# A nanobody's interface with a CoA-binding domain

The starting design is a 120-residue nanobody that sits against loops and helices of a CoA-binding domain-containing protein from Bacteroidota. All structures and binding effects described here are computed, not measured.

Target sequence: MKKTLVLGASENPTRVSYDAVRRLRAKGHEVLAVGLREANIFGVDIQKGQPQIEAVDTITLYLNPERQKEYYDYILGLQPKRIIFNPGTENFELLRMAKEKGIETEIACTLVMLSVGHY

Starting design: QVQLVESGGGMVQPGGSLRLSCAASGFIFINFGMSWVRRAPGKGPEWVSYINLDGPYTIYADSVKGRFTISRDNAKNTLYLQMNSLKPEDTALYYCARHSQTDEKLYDYWGQGTQVTVSS

Numbering runs sequentially along each chain, without an antibody scheme. Of the binder's three recognition loops, CDR3 lies across target Thr14 to Val16, Tyr62 to Asn64, Pro87 and Gly88. CDR2 reaches from target Pro13 to the helical residues Asp19, Arg23, Leu111 and Ser115, while CDR1 touches target Pro87. Each variant is made from the best design so far and compared with it.

## CDR3 and the target's loops

Binder Thr102 rests against target Asn64 and Gly88, and its backbone hydrogen-bonds to Arg15. Does Thr102 to Val strengthen the binder's hold?

Result: No, predicted binding stays roughly where it was, and Thr102 remains. Valine adds target Leu63 but loses the hydrogen bond. Binder Asp103 also lets go of target Leu63 and Arg67, and binder Trp47 of target Thr14. Gains and losses may cancel.

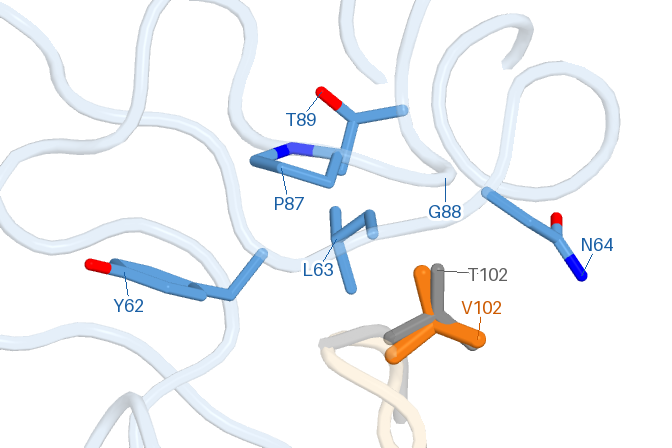
Thr102 to Val near target Leu63, Asn64 and Gly88, with the old side chain gray, the new one orange and target residues blue. Each close-up shows one of several predicted models, with close polar atoms joined by dashes; the text goes by what most predictions agree on, which may be fewer bonds.

Binder Ser100 only grazes target Val16. Does Ser100 to Trp reduce binding?

Result: Yes, it reduces predicted binding. The variant cannot be placed reliably on the target, so its contacts are unknown; the large ring may simply lack room.

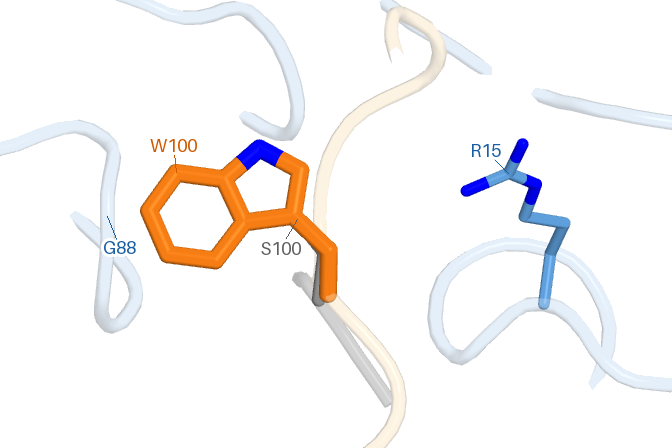
Ser100 to Trp, with target Arg15 and Gly88.

Binder Asp103 shares a backbone hydrogen bond with target Tyr62, touches Leu63 and forms a salt bridge with Arg67. Is binding enhanced by the Asp103 to Trp variant?

Result: No, predicted binding is diminished. No dependable pose emerges. Tryptophan removes the charge and adds bulk, and either could be responsible.

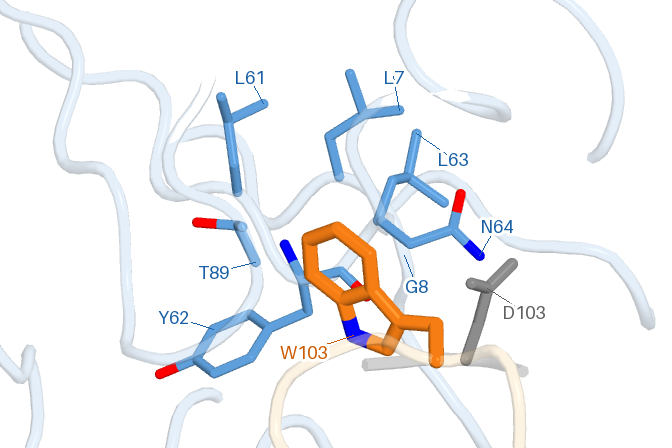
Asp103 to Trp, laid onto the earlier design's pose beside target Tyr62, Leu63 and Asn64.

## Around target Ser115 and Pro87

Binder Asp54 makes a salt bridge with target Arg23 and a hydrogen bond to Ser115. Is Asp54 to Gly expected to increase affinity?

Result: No; a decrease is expected. The modelled placement is uncertain, but glycine has no side chain to pair with the arginine, which plausibly explains the loss.

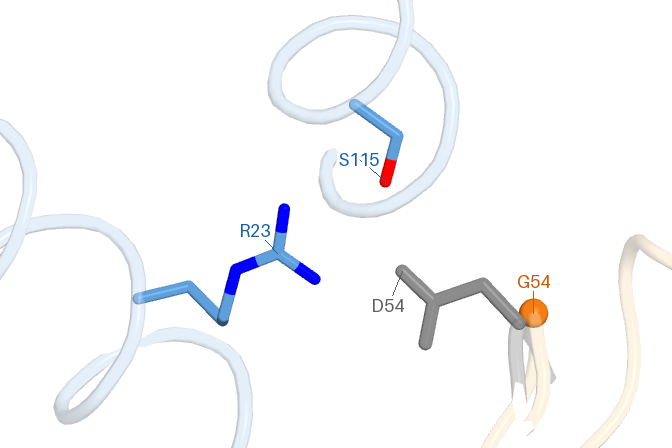
Asp54 to Gly, with target Arg23 and Ser115.

Binder Gln101 lies against target Val16 and Pro87. Does Gln101 to His strengthen the hold on the target?

Result: Yes, it strengthens predicted binding, and His101 is carried forward. Histidine keeps both contacts and adds target Tyr62 and Cys109. Its compact, polar ring appears to fill this site better than a flexible glutamine.

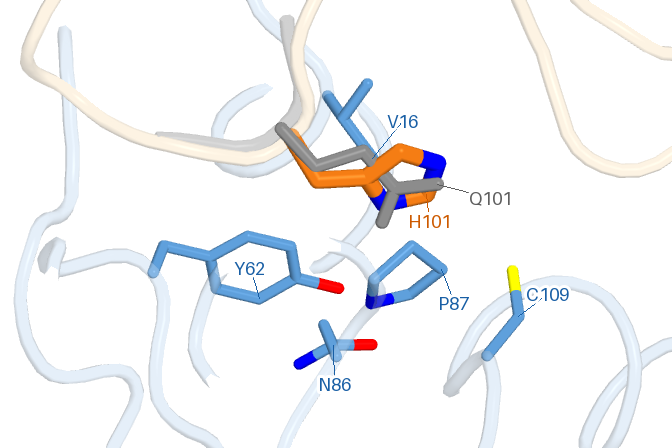
Gln101 to His among target Val16, Tyr62, Pro87 and Cys109.

Binder Leu53 leans on target Leu111. Does Leu53 to His reduce binding?

Result: No, predicted binding holds, though with no clear gain Leu53 stays. Histidine retains the contact and hydrogen-bonds to target Ser115, perhaps just compensating for a less hydrophobic side chain.

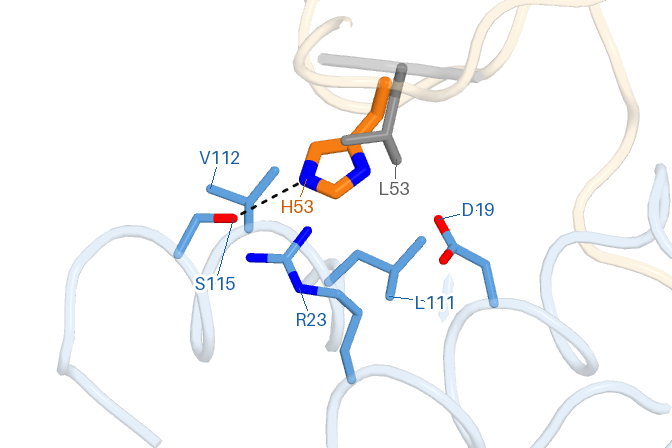
Leu53 to His beside target Leu111 and Ser115.

Binder Phe32, in CDR1, sits against target Pro87. Is binding enhanced by the Phe32 to Val variant?

Result: No, predicted binding is greatly diminished. There is no trustworthy pose to inspect. Aromatic rings pack well against proline, and valine is probably too short to substitute.

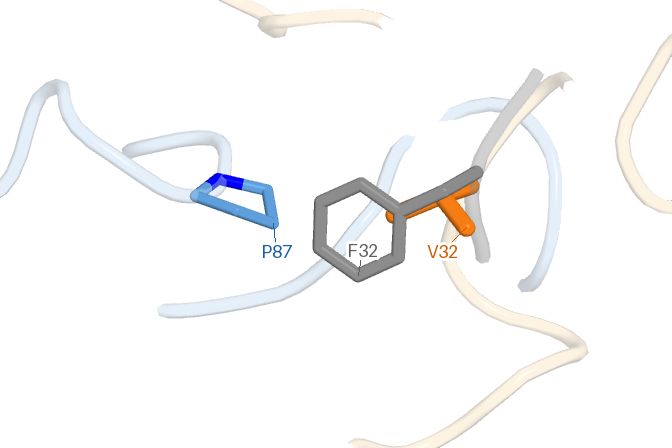
Phe32 to Val, with target Pro87.

## CDR2 and the surface facing it

Binder Pro56 has no consistent contact with the target. Is Pro56 to Glu expected to increase affinity?

Result: Yes, a large increase is expected, and Glu56 joins His101 in the best design so far. The glutamate forms salt bridges with target Arg22 and Arg23. It also approaches the negative target Asp19, but attraction to two arginines seems to outweigh that repulsion.

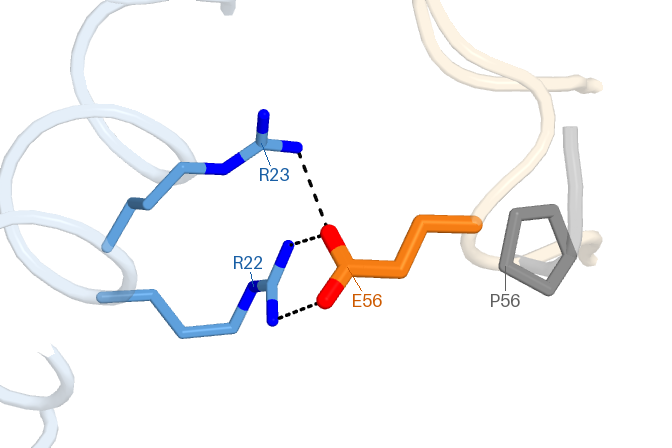
Pro56 to Glu, with target Arg22 and Arg23.

Binder Glu56 now pairs with both arginines, close to target Asp19. Does Glu56 to Tyr strengthen binding?

Result: No, predicted binding gets much weaker. Tyrosine merely brushes target Arg23, and both salt bridges disappear. With proline and tyrosine each far behind glutamate, negative charge is probably what this position rewards.

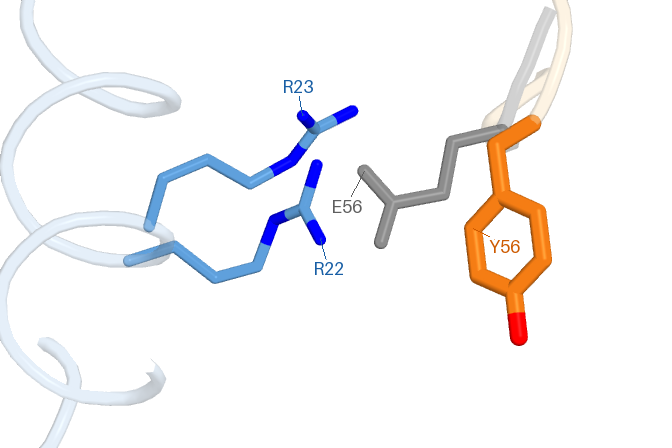
Glu56 to Tyr, with target Arg22 and Arg23.

Binder Asn52 hydrogen-bonds to target Asp19. Does Asn52 to Asp reduce binding?

Result: Yes, it sharply reduces predicted binding. The hydrogen bond gives way to two neighbouring negative charges. Asp52 does bridge to target Arg22 and Arg23, but binder Glu56 loses both. The added acid apparently brings repulsion while only taking over existing partners.

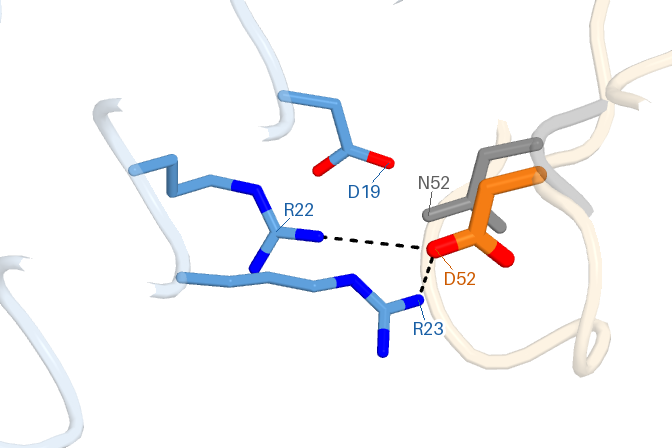
Asn52 to Asp near target Asp19, Arg22 and Arg23.

Binder Tyr50 rests on target Thr14. Is binding enhanced by the Tyr50 to Pro variant?

Result: No, computed binding is much diminished. Proline still touches Thr14, and binder Asn31 gains target Val112. However, binder Glu56 loses target Arg22, binder Ile59 loses target Pro13, and binder His99 loses its hydrogen bond to the target's Thr14 backbone. Proline, which restricts the backbone and lacks an amide hydrogen, may distort the strand supporting CDR2.

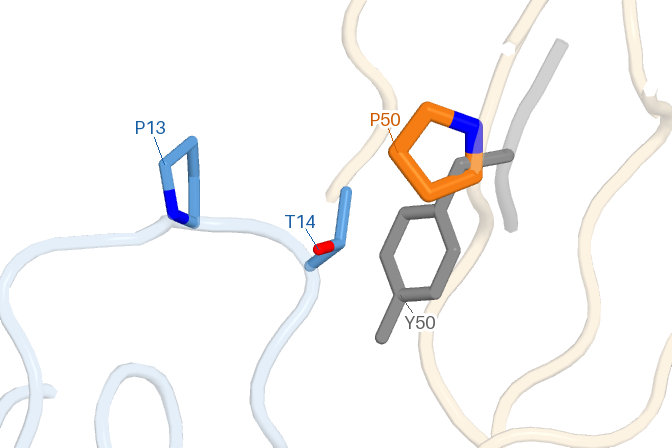
Tyr50 to Pro beside target Pro13 and Thr14.

Binder Leu53 still contacts target Leu111. With Glu56 now present, is Leu53 to His expected to increase affinity?

Result: No; no real change is expected, and leucine stays. Histidine again touches target Leu111 and hydrogen-bonds to Ser115, suggesting an even trade in both backgrounds.

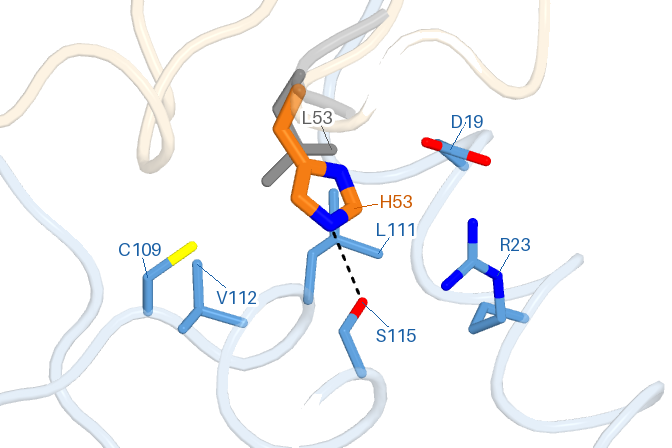
Leu53 to His in the Glu56 design, near target Leu111, Val112 and Ser115.

## CDR3 beside target Tyr62 and Asn64

In the best design so far, binder Asp103 has its backbone hydrogen bond with target Tyr62 and touches Leu63. Does Asp103 to Leu strengthen the binder's hold?

Result: No, predicted binding gets weaker. The binder adopts a different pose, with Leu103 against target Tyr62 and Leu63 and its backbone bonded to that of Val16. Both hydrophobic replacements do worse, so a small acid may help position this loop.

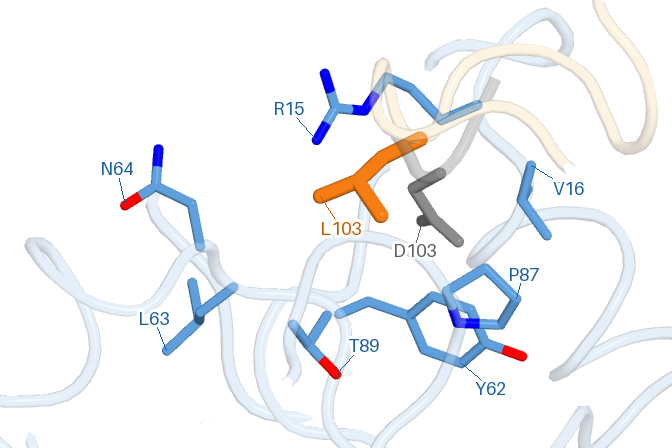
Asp103 to Leu near target Val16, Tyr62 and Leu63, with the old binder laid onto the new pose.

Binder His101 currently touches target Val16, Tyr62 and Pro87. Does His101 to Phe reduce binding?

Result: Yes, it greatly reduces predicted binding. Yet phenylalanine keeps those contacts and adds target Asn86 and Cys109, while binder Thr102 and Glu104 gain packing against target Leu63 and Asn64, respectively. The contacts do not explain the drop; histidine's smaller size or polarity may matter.

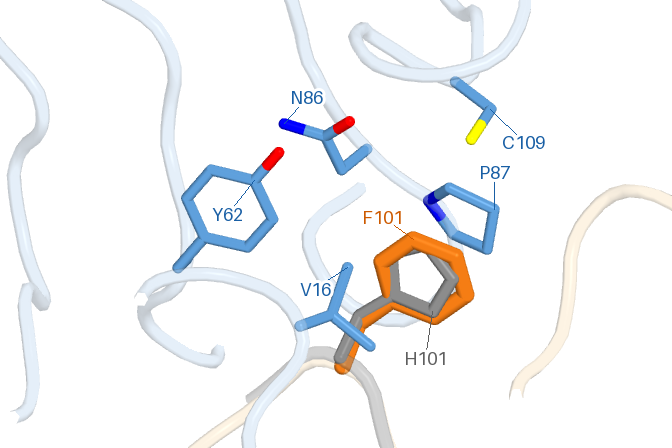
His101 to Phe among target Val16, Tyr62, Asn86, Pro87 and Cys109.

Binder Glu104 hydrogen-bonds to target Asn64. Is binding enhanced by the Glu104 to Ser variant?

Result: No, predicted binding is essentially unaltered, and the mutation is not kept. Serine also bonds to Asn64, which suggests that this interaction needs neither glutamate's length nor its charge.

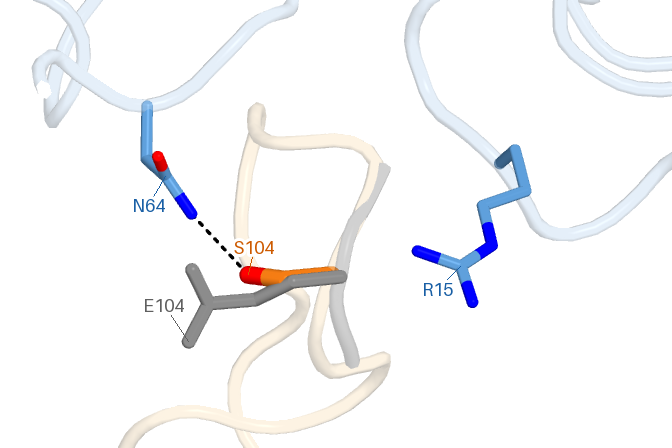
Glu104 to Ser, with target Arg15 and Asn64.

## CDR2 against the target's helices

Binder Leu53 has target Leu111 as its packing partner. Is Leu53 to Trp expected to increase affinity?

Result: No; a large decrease is expected. Tryptophan spreads over target Leu111, Val112 and Ser115, so lost contact is not the explanation. Since leucine and histidine perform alike, the double ring may be too bulky to sit comfortably.

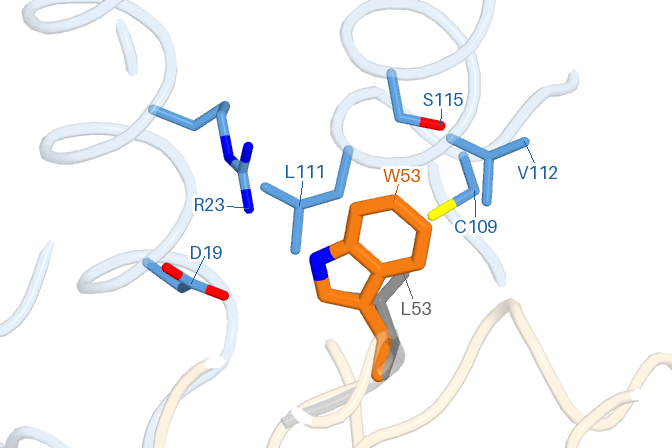
Leu53 to Trp beside target Leu111, Val112 and Ser115.

Binder Asp54 retains its salt bridge with target Arg23. Does Asp54 to Trp strengthen binding?

Result: No, modelled binding gets weaker. Tryptophan lies against target Val112 and Ser115 but gives up the salt bridge. Together with the glycine variant, this points to charge as the useful feature.

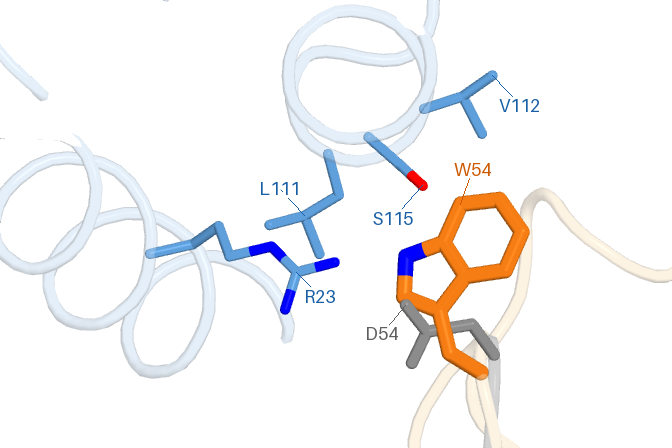
Asp54 to Trp near target Arg23, Val112 and Ser115.

## CDR3 beside target Asn64 and Arg15

Binder Glu104 meets the target through its hydrogen bond to Asn64. Does Glu104 to Asp reduce binding?

Result: No, it increases predicted binding, and Asp104 is carried forward. Aspartate keeps the bond and also nestles against Asn64, while binder Thr102 gains target Leu63. The shorter acid may seat the loop more snugly, although serine's result suggests shortening alone is not enough.

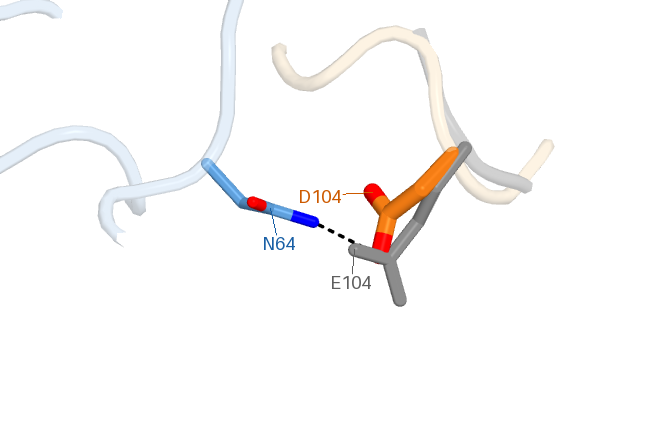
Glu104 to Asp, with target Asn64.

Binder Lys105 hydrogen-bonds through its backbone to target Arg15. Is binding enhanced by the Lys105 to Arg variant?

Result: No, predicted binding is essentially unchanged, and Lys105 remains. Arginine preserves both the backbone bond and the positive charge, so the target probably encounters little difference.

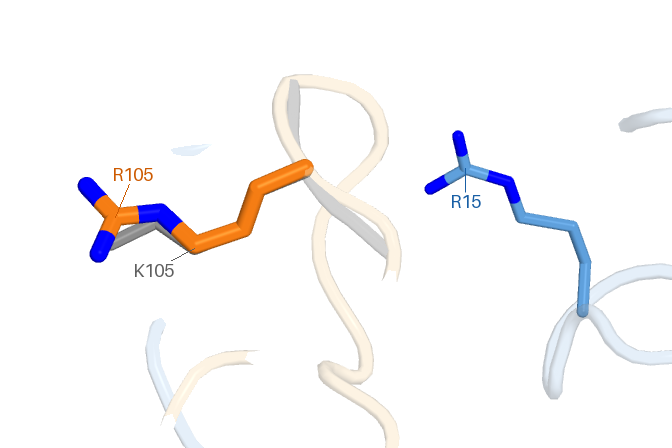
Lys105 to Arg, with target Arg15.

## The whole interface

The best design overall carries Pro56 to Glu, Gln101 to His and Glu104 to Asp. It is predicted to bind far better than the start, and its interface is modelled with confidence.

Final design: QVQLVESGGGMVQPGGSLRLSCAASGFIFINFGMSWVRRAPGKGPEWVSYINLDGEYTIYADSVKGRFTISRDNAKNTLYLQMNSLKPEDTALYYCARHSHTDDKLYDYWGQGTQVTVSS

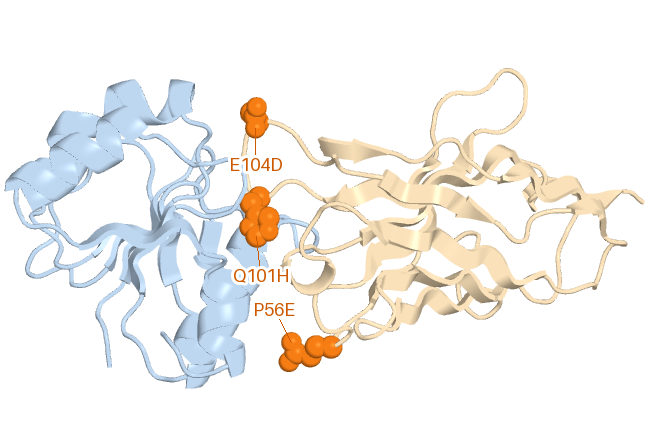
The final complex, with the target pale blue, the binder pale orange and the side chains that differ from the start as orange spheres.

Opposite target Arg22 and Arg23, the predictions favor acids at binder positions 54 and 56, with neutral Asn52 facing target Asp19. Around target Pro87, they favor the binder's aromatic Phe32 and compact, polar His101. Along target Tyr62 to Arg67, they favor short acids at binder positions 103 and 104. Binder position 53 suits a medium-sized side chain against target Leu111, and Tyr50 is worth retaining against target Thr14. Binder positions 102 and 105 tolerate the conservative mutations tried.

The predictions argue against an acid at binder position 52, proline at 50, valine at 32, phenylalanine at 101, tryptophan at 53 or 100, and removing the charge at 54, 56 or 103. On this target, they favor well-placed charges and side chains sized to their sites over extra bulk, even when that bulk touches more of the surface.